User: How can an antibody grip a small protein surface where exposed aromatic rings lie beside lysines and acidic side chains? The target is probable cold shock protein A, from bacteria.

Target: MTSGTVKWFDSKKGFGFIASDGGGPDVFVDYTEVQGAGFRSLREGQRVEFEVRRAKAGPEARGVRLLLG

Starting antibody Fv: VH: EVQLVQSGAEVKKPGASVKVSCKASGYTDTWDWVHWVRQAPGQGLEWIGGIIPEYGFAKYRQKFQGRVTMTADTSTSTVYMELSSLRSEDTAVYYCARFDDDDDDDPFYRYNAVWGQGTLVTVSS VL: DVQVTQSPSSLSASVGDRVTITCRSSQSVNPWLSIYSLSWYLHKPGKAPQLLIYEASNRASGVPDRFSGSGSGTDFTLTISSLQPEDFATYYCMQKLGKLLTFGQGTKVEIK

In silico complex, binder last:
């Protein structure tokens, strides 16, 4: 489980990037990995926790959820 | 104005692979999805998958997972779809398409849907 | 997986008829979400699909005003108020949810 901050997210295209707290390359996030019922979106500056999967194009987030507070 | 120009018709035998190209003329946002859709004779339109050219992230309909690969070359504004292990039921016209999801803040915004001209792929012995 | 079902699968009509085609999504989505859109296409053999209606109810550029779309949630309708000879074609609704496209099975509009 990793924490980070949403760098940007385009709600029309359904993807964006998270800056991981531990450094390293930005983590790609697809809207289908955003947890919750109904509206699945993120906004710049939101604090999140997620798993990282290594993929051909780079690190990708899994199971992204907002951190409270 | 954007046009999508696809490679020409192909005839393949069962078990072979086909790679169809789709070149954009004009400005495109390489962070937008490029989709591939096909229509077999007597059938409806069927989505195959899509790719974000700039990043190289591709997603495929599960039916095609394992047989399709989408790639992009942003330096030539071209995306590719390769379908392997061809069967007779893969005979279809294959289209690439882009759907413009521009910002609602622009008062001159116009939704735009751009389709390639289609590429007939025929799979026969 | 989202399923999109069109009704009817085909119909016969005469020039001047009012035609109504419906599209139902298996998943209700908030139409205010920018990631979601529903559109209608006209498709003739040998040509690329032609956009008629985007975001459920907006006519695409150059599309005659006899074409209209309505609906929200799971149920959507395309109406052709007075069918013209060039309107005999197959019509598709398409649901877009981010990267995912789902087409209805199509409605063939034939001359009576």
């Amino acid at each position: 489980m990793t924490s980070g901050t949403v760098k940007w997210f385009d709600s029309k295209k359904g993807f964006g990037f998270i800056a991981s707290d531990g450094g390293g390359p930005d983590v790609f996030v697809d809207y289908t990995e955003v947890q919750g019922a109904g509206f699945r979106s993120l906004r710049e500056g939101q604090r999140v926790e997620f798993e990282v999967r290594r993929a051909k194009a780079g690190p990708e987030a899994r199971g992204v959820r907002l951190l409270l507070g | 104005e954007v046009q999508l120009v696809q490679s020409g018709a192909e005839v393949k035998k069962p078990g072979a692979s086909v790679k169809v190209s789709c070149k954009a003329s004009g400005y495109t946002d390489t962070w937008d999805w490029v989709h591939w859709v096909r229509q077999a004779p007597g059938q409806g339109l069927e989505w195959i998958g899509g790719i974000i050219p700039e990043y190289g992230f591709a997603k495929y309909r599960q039916k095609f997972q394992g047989r399709v690969t989408m790639t992009a070359d942003t330096s030539t504004s071209t995306v590719y779809m390769e379908l392997s292990s061809l069967r007779s039921e893969d005979t279809a016209v294959y289209y690439c398409a882009r759907f413009d999801d521009d910002d609602d803040d622009d008062p001159f915004y116009r939704y735009n849907a751009v389709w390639g001209q289609g590429t007939l792929v025929t799979v026969s012995s | 997986d989202v399923q999109v079902t069109q009704s009817p699968s085909s119909l016969s009509a005469s020039v001047g008829d009012r035609v109504t085609i419906t599209c139902r999504s298996s998943q209700s989505v908030n139409p205010w979400l920018s990631i979601y859109s529903l559109s209608w296409y006209l498709h003739k053999p040998g040509k690329a699909p032609q956009l008629l209606i985007y975001e459920a109810s907006n006519r695409a550029s150059g599309v005659p005003d006899r074409f209209s779309g309505s609906g929200s949630g799971t149920d959507f309708t395309l109406t052709i108020s007075s069918l013209q000879p060039e309107d005999f074609a197959t019509y598709y609704c398409m649901q877009k949810l981010g990267k995912l496209l789902t087409f209805g099975q199509g409605t063939k509009v034939e001359i009576k």

Expert: It has to cover the greasy rings while leaving the charges a partner or access to water. In the starting design, heavy chain (HC) loops cover the target's Phe15, Phe17 and Phe28 and offer aspartates to its Lys12 and Lys13, while the light chain (LC) reaches its Asp30 and Tyr31. All structures and binding outcomes here are computed, not measured. Numbering runs sequentially along each chain, and residues without an HC or LC label are the target's.

User: LC leucine 97 to tyrosine changes a residue that rests against Tyr31 and hydrogen-bonds to it through the backbone. Does this mutant bind more tightly than the start?

Expert: No, it is predicted to bind about as tightly, so the start remains the running best. The backbone hydrogen bond survives, while the packing against Tyr31 goes, as does the contact of LC Ile35 with Gly14. Those lost contacts apparently count for little.

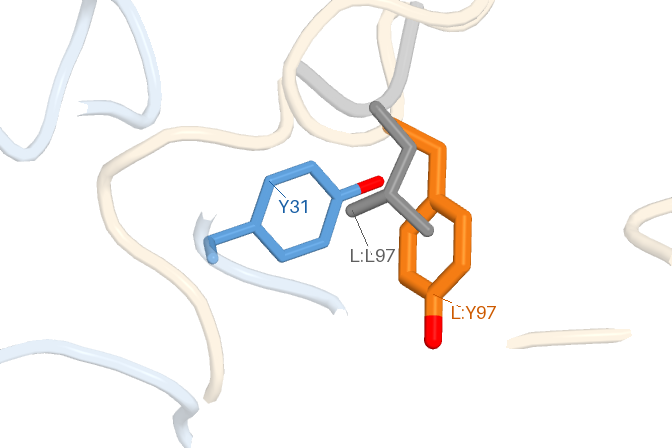
LC leucine 97 to tyrosine beside Tyr31, with the old side chain gray, the new one orange and the target blue. Only one of the repeated predictions is pictured each time, with dashes for its possible hydrogen bonds; the text follows the consensus of the predictions, so the two can differ.

User: HC phenylalanine 57 to leucine comes with LC glycine 98 to methionine. The ring touches Phe28 and Glu60, and the glycine grazes Lys12, Lys13 and Tyr31. What is the predicted consequence?

Expert: Decline. The mutant has no reliable modelled placement, so contacts cannot show which mutation is responsible.

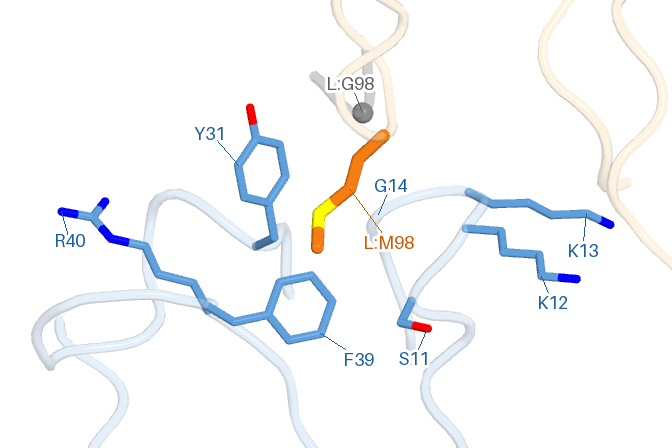
LC glycine 98 to methionine near Lys12, Lys13 and Tyr31.

User: LC lysine 99 to tyrosine replaces the salt-bridge partner of Asp30. In what direction, if any, does binding move?

Expert: Downward, by prediction. The mutant's position on the target is uncertain, but losing the charge pair is a plausible cause.

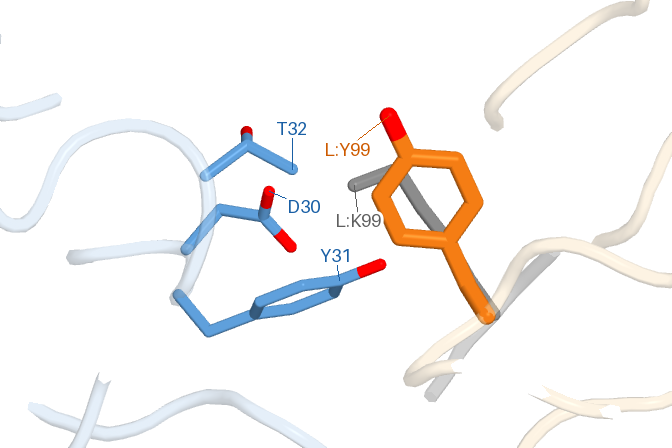
LC lysine 99 to tyrosine, laid onto the earlier pose, near Asp30, Tyr31 and Thr32.

User: Take HC tryptophan 31 to tyrosine with HC isoleucine 52 to methionine. The tryptophan lies against Phe15 and Phe17, the isoleucine against Phe15 and Phe28. How does engagement change?

Expert: Predicted engagement weakens greatly, and no dependable pose emerges. A smaller ring and a more flexible chain may cover the phenylalanines poorly, though their effects cannot be separated.

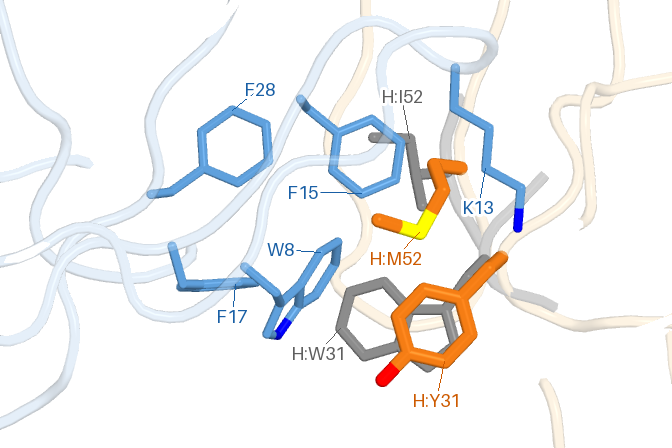
HC tryptophan 31 to tyrosine and HC isoleucine 52 to methionine, overlaid on the earlier pose, by Phe15, Phe17 and Phe28.

User: At those same aromatic contacts, does HC tryptophan 31 to valine with HC isoleucine 52 to phenylalanine gain or lose affinity?

Expert: It loses a great deal of predicted affinity, with no trustworthy placement. Both new residues are hydrophobic, which suggests that shape matters here as well as greasiness.

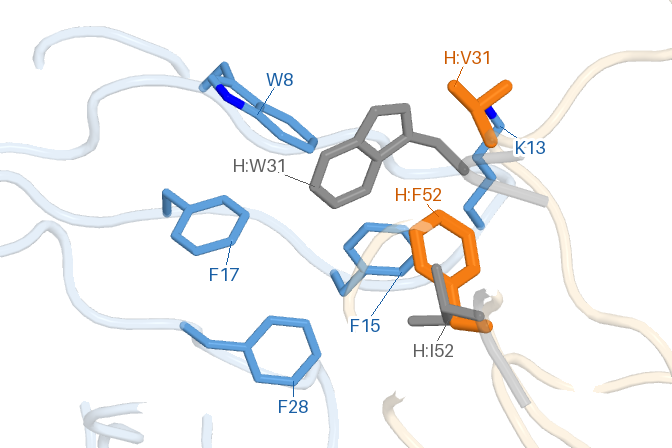
HC tryptophan 31 to valine and HC isoleucine 52 to phenylalanine, overlaid on the earlier pose, by Phe15, Phe17 and Phe28.

User: HC tyrosine 55 to leucine replaces a ring touching Phe17, Phe28 and Ala57. Would swapping the running best for this mutant improve binding?

Expert: Yes, it is a large predicted improvement and becomes the running best. The leucine reaches Phe15, Phe17 and Phe28, HC Phe57 adds contact with Ala57 and Gly58, and HC Lys59 forms a salt bridge with Glu60. Meanwhile HC Trp31 leaves Phe15 and Phe17, and HC Asp32 loses its salt bridge to Lys13. The compact side chain probably lets its loop, CDR-H2, settle better against the rings.

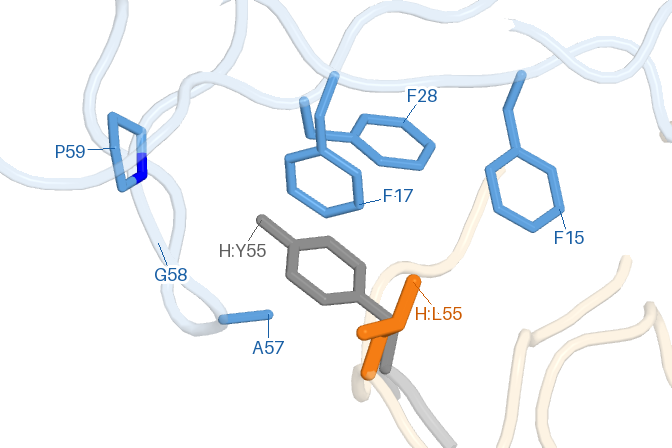
HC tyrosine 55 to leucine among Phe15, Phe17 and Phe28.

User: On that design, consider HC phenylalanine 57 to proline with LC glycine 98 to proline. The ring contacts Phe28, Ala57, Gly58 and Glu60, while the glycine skims Lys12, Lys13 and Gly14. Is binding tighter?

Expert: No, it is predicted to be much looser, and the complex is left uncertain. Proline restricts the backbone and could distort either loop, besides removing the ring's contacts.

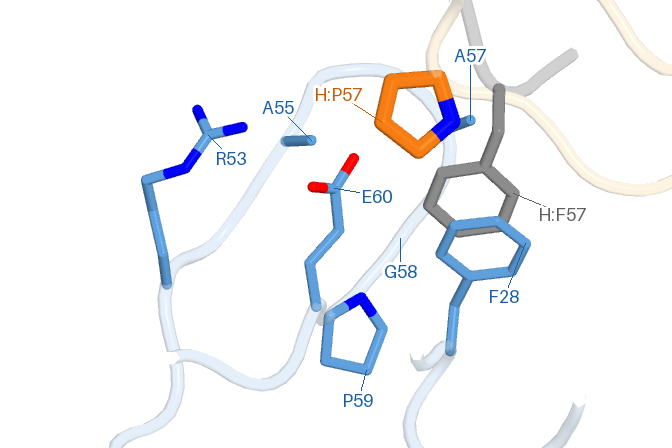
HC phenylalanine 57 to proline, laid onto the earlier pose, near Phe28, Ala57 and Glu60.

User: HC tryptophan 33 to tyrosine alters a residue that leans on Phe15 and hydrogen-bonds to the Lys13 backbone. What is the prediction?

Expert: Decline, and a large one. Tyrosine still touches Phe15 but lacks the hydrogen bond. HC Leu55 also loses Phe15, and LC Lys99 loses a hydrogen bond to Thr32. The indole seems to supply both a broad face and a well-placed donor, in a geometry that tyrosine cannot copy.

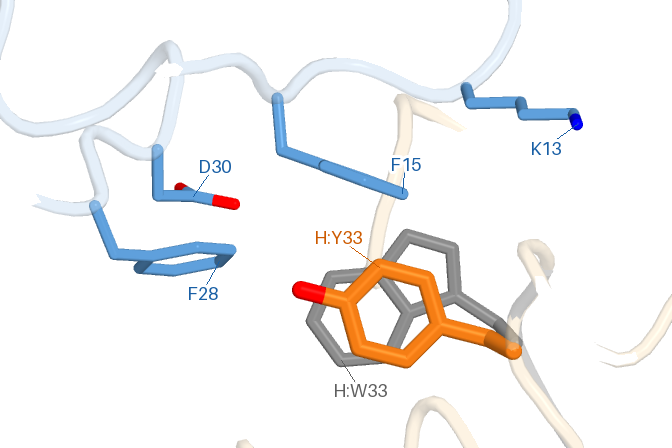
HC tryptophan 33 to tyrosine beside Lys13 and Phe15.

User: LC Lys99 now touches Asp30 and Thr32, with a salt bridge to the former and a hydrogen bond to the latter. Which way does LC lysine 99 to tyrosine move binding in this background?

Expert: Downward again, in the prediction. Tyrosine hydrogen-bonds to Asp30 and Thr32 and lies against both and Tyr31. HC Lys59 gains a salt bridge to Asp30, and LC Ile35 reaches Tyr31. These additions apparently fail to replace a positive charge at this position.

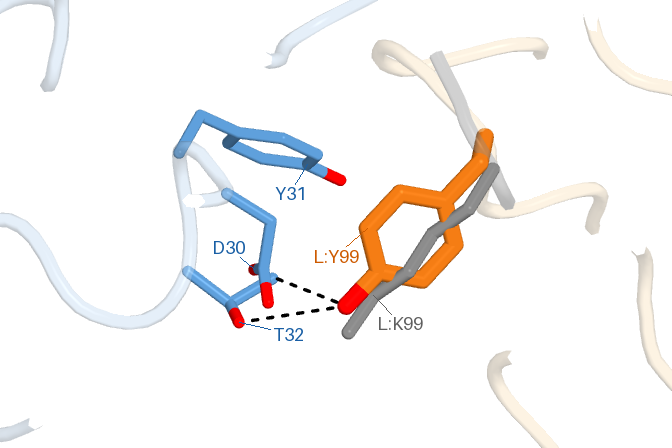
LC lysine 99 to tyrosine beside Asp30, Tyr31 and Thr32.

User: HC Trp31 now rests against Trp8. How does HC tryptophan 31 to arginine change engagement?

Expert: It sharply weakens modelled engagement, leaving no reliable pose. As a lone mutation, it points to this position itself, where a broad aromatic face probably suits Trp8 better than a flexible, charged chain does.

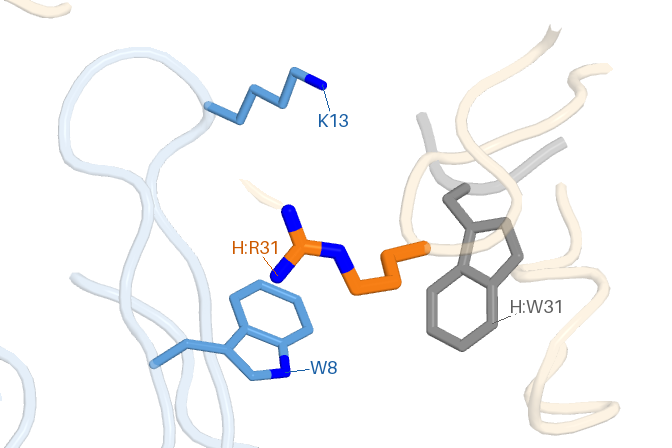
HC tryptophan 31 to arginine near Trp8 and Lys13.

User: HC isoleucine 52 to leucine comes with LC leucine 97 to isoleucine. The HC residue contacts Phe15 and Phe28, and the LC backbone bonds to Tyr31. Is affinity gained or lost?

Expert: Much predicted affinity is lost, and the placement is unclear. Both mutations merely move a side-chain branch, so at least one position appears very sensitive to shape.

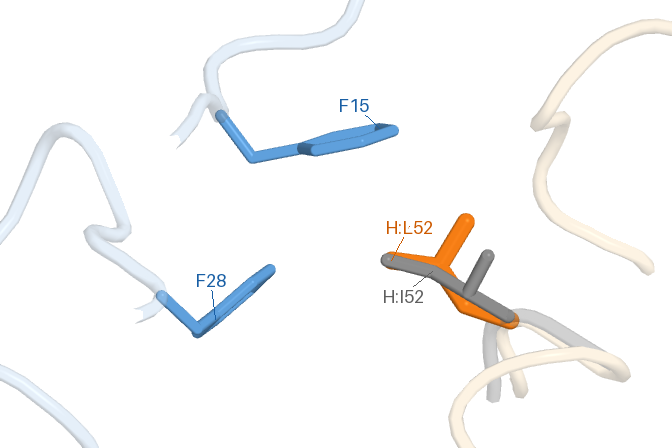
HC isoleucine 52 to leucine beside Phe15 and Phe28.

User: HC isoleucine 52 to histidine changes that same phenylalanine contact, and HC aspartate 104 to serine changes a salt-bridge partner of Lys12. Would the pair improve on the running best?

Expert: No, it is a major predicted setback, without a credible pose. A polar ring against the phenylalanines, the missing charge, or both could be responsible.

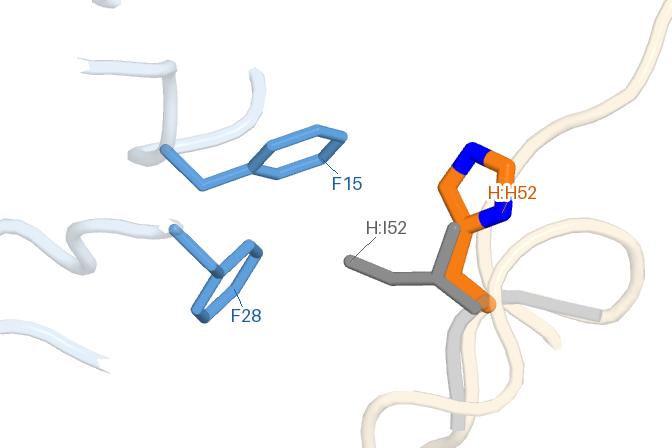
HC isoleucine 52 to histidine, laid onto the earlier pose, by Phe15 and Phe28.

User: HC phenylalanine 57 to tyrosine adds a hydroxyl to the ring touching Phe28, Ala57, Gly58 and Glu60. Does this mutant bind more tightly?

Expert: No, less tightly, by prediction. The tyrosine hydrogen-bonds to the Pro59 backbone but loses Gly58. Elsewhere, the HC Asp101 backbone bonds to Lys12, and HC Asp102 comes close to the like-charged Asp10. That repulsion, or the cost of stripping water from the hydroxyl, may outweigh the new bonds.

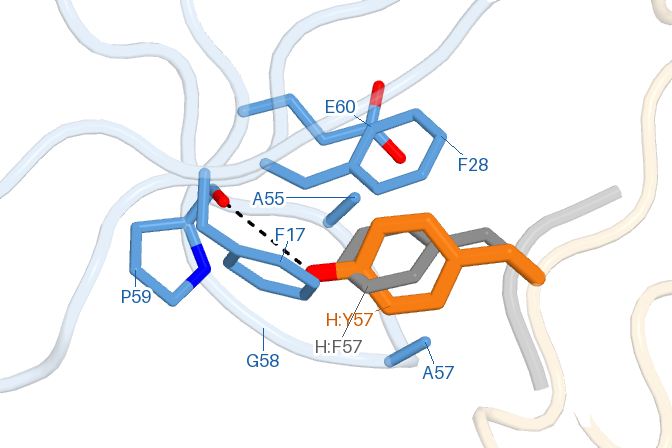
HC phenylalanine 57 to tyrosine near Phe28, Pro59 and Glu60.

User: HC phenylalanine 57 to isoleucine replaces the same ring, while HC leucine 55 to phenylalanine changes the residue touching Phe15, Phe17 and Phe28. What verdict describes their joint predicted effect?

Expert: Improvement. This mutant becomes the running best. HC Phe55 meets Phe17 and HC Ile57 meets Phe28, a narrower set of contacts that does not explain the gain. The ring and the branched chain may fit better in exchanged places, but neither can be credited alone.

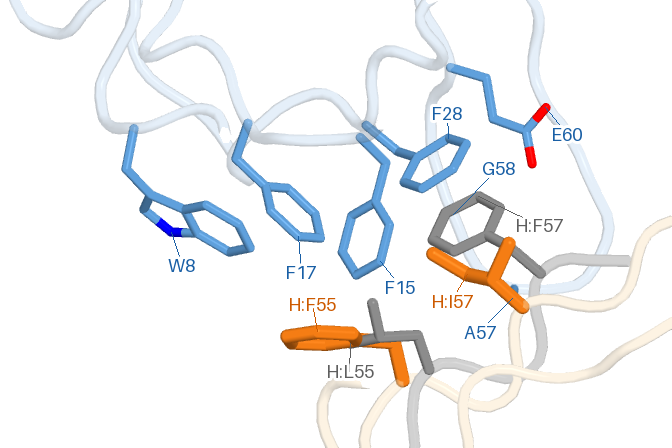
HC leucine 55 to phenylalanine and HC phenylalanine 57 to isoleucine by Phe15, Phe17 and Phe28.

User: At those contacts with Phe17 and Phe28, in what direction does HC phenylalanine 55 to tryptophan with HC isoleucine 57 to threonine move binding?

Expert: Steeply downward in the prediction, with no secure placement. Tryptophan may be too bulky here, or threonine too small and polar to cover Phe28.

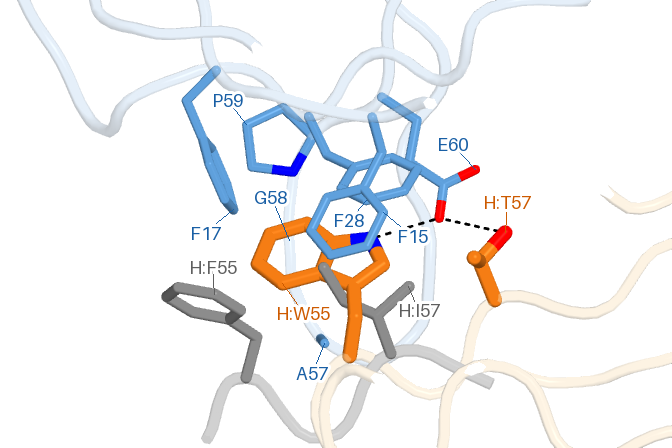
HC phenylalanine 55 to tryptophan and HC isoleucine 57 to threonine near Phe17 and Phe28.

User: HC aspartate 32 to tyrosine comes with LC lysine 99 to aspartate. The old aspartate touches Lys13, and the lysine pairs with Asp30. What happens to engagement?

Expert: It is predicted to weaken greatly, and the pose is unresolved. Placing a negative charge beside Asp30 probably causes repulsion, though the tyrosine may contribute too.

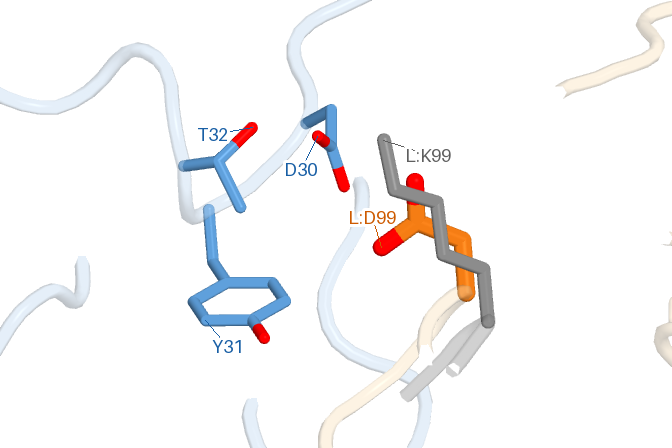
LC lysine 99 to aspartate near Asp30, Tyr31 and Thr32.

User: Consider HC phenylalanine 55 to leucine with LC isoleucine 35 to glutamate. The ring touches Phe17, and the isoleucine now touches Lys12. Does the mutant lose or gain affinity?

Expert: It gains predicted affinity and becomes the running best. The leucine contacts Phe17 and Phe28, and the HC Trp31 backbone gains a hydrogen bond to Lys13. The glutamate makes no consistent target contact. Better leucine packing is plausible, as is longer-range attraction between the glutamate and the target's lysines, but neither mutation is isolated.

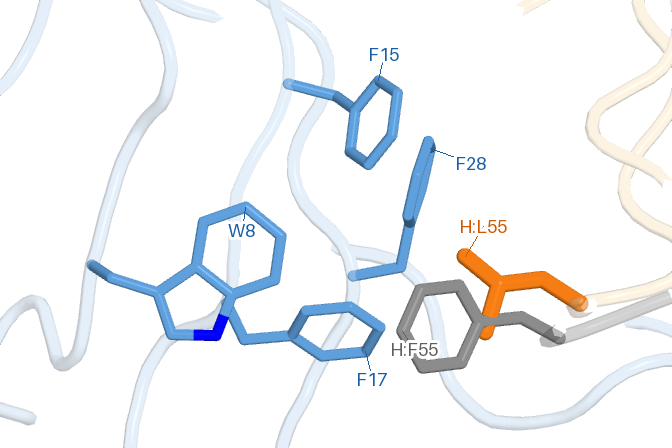
HC phenylalanine 55 to leucine among Trp8, Phe15, Phe17 and Phe28.

User: HC isoleucine 52 to phenylalanine comes with LC glycine 98 to tryptophan. The isoleucine sits against Phe15 and Phe28, and the glycine brushes Lys12, Lys13, Gly14 and Tyr31. Would this swap improve binding?

Expert: No, it is a large predicted setback, with no convincing pose. Both mutations add bulk, and either could crowd the interface.

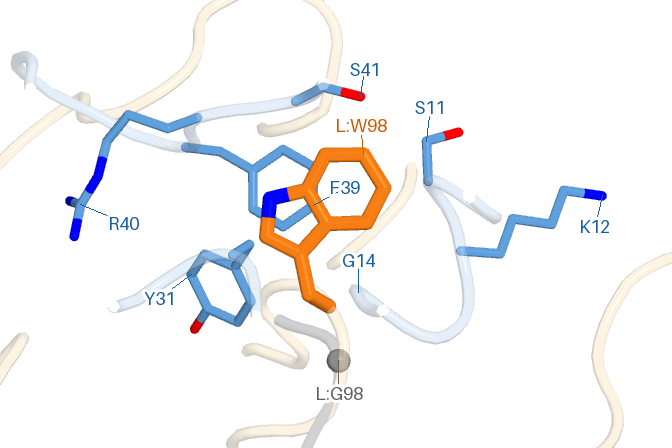
LC glycine 98 to tryptophan, laid onto the earlier pose, near Lys12, Gly14 and Tyr31.

User: Which design is best overall?

Expert: The one carrying HC tyrosine 55 to leucine, HC phenylalanine 57 to isoleucine and LC isoleucine 35 to glutamate. It is predicted to bind far better than the start, and its interface is modelled with confidence.

Its sequence: VH: EVQLVQSGAEVKKPGASVKVSCKASGYTDTWDWVHWVRQAPGQGLEWIGGIIPELGIAKYRQKFQGRVTMTADTSTSTVYMELSSLRSEDTAVYYCARFDDDDDDDPFYRYNAVWGQGTLVTVSS VL: DVQVTQSPSSLSASVGDRVTITCRSSQSVNPWLSEYSLSWYLHKPGKAPQLLIYEASNRASGVPDRFSGSGSGTDFTLTISSLQPEDFATYYCMQKLGKLLTFGQGTKVEIK

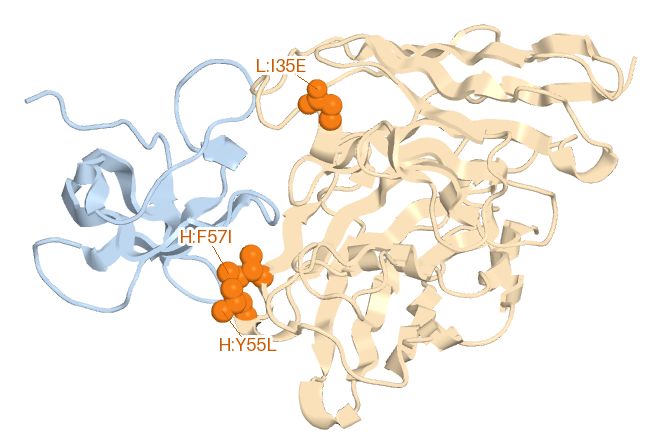
The whole final complex, with the target pale blue, the binder pale orange and side chains that differ from the start as orange spheres.

User: What does this target want from a binder?

Expert: The predictions favor compact, branched hydrophobic side chains over Phe15, Phe17 and Phe28, supplied by HC Ile52, HC Leu55 and HC Ile57. Phenylalanine is workable at HC 55 or 57, but tyrosine fares worse than a nonpolar alternative at each. Every mutant replacing HC Ile52 falls far behind, although each also carries another mutation.

They also favor keeping HC Trp31 against Trp8, and HC Trp33 against Phe15 with its hydrogen bond to the Lys13 backbone. Around this core, the best design matches charges: LC Lys99 with Asp30, HC Lys59 with Glu60 and HC Asp29 with Lys13, of which only the first is probed by mutation. HC Asp101 and LC Lys96 add hydrogen bonds to Lys12. LC Leu97 holds Tyr31 through its backbone, and that position tolerates tyrosine in the starting design.

The predictions argue against replacing either tryptophan or removing the positive charge at LC 99. More tentatively, since the evidence comes from paired mutations, they disfavor bulk or proline at LC Gly98. Extra hydrogen bonds do not ensure better predicted binding, and a close fit over the aromatic patch, with complementary charges at its rim, appears to matter more.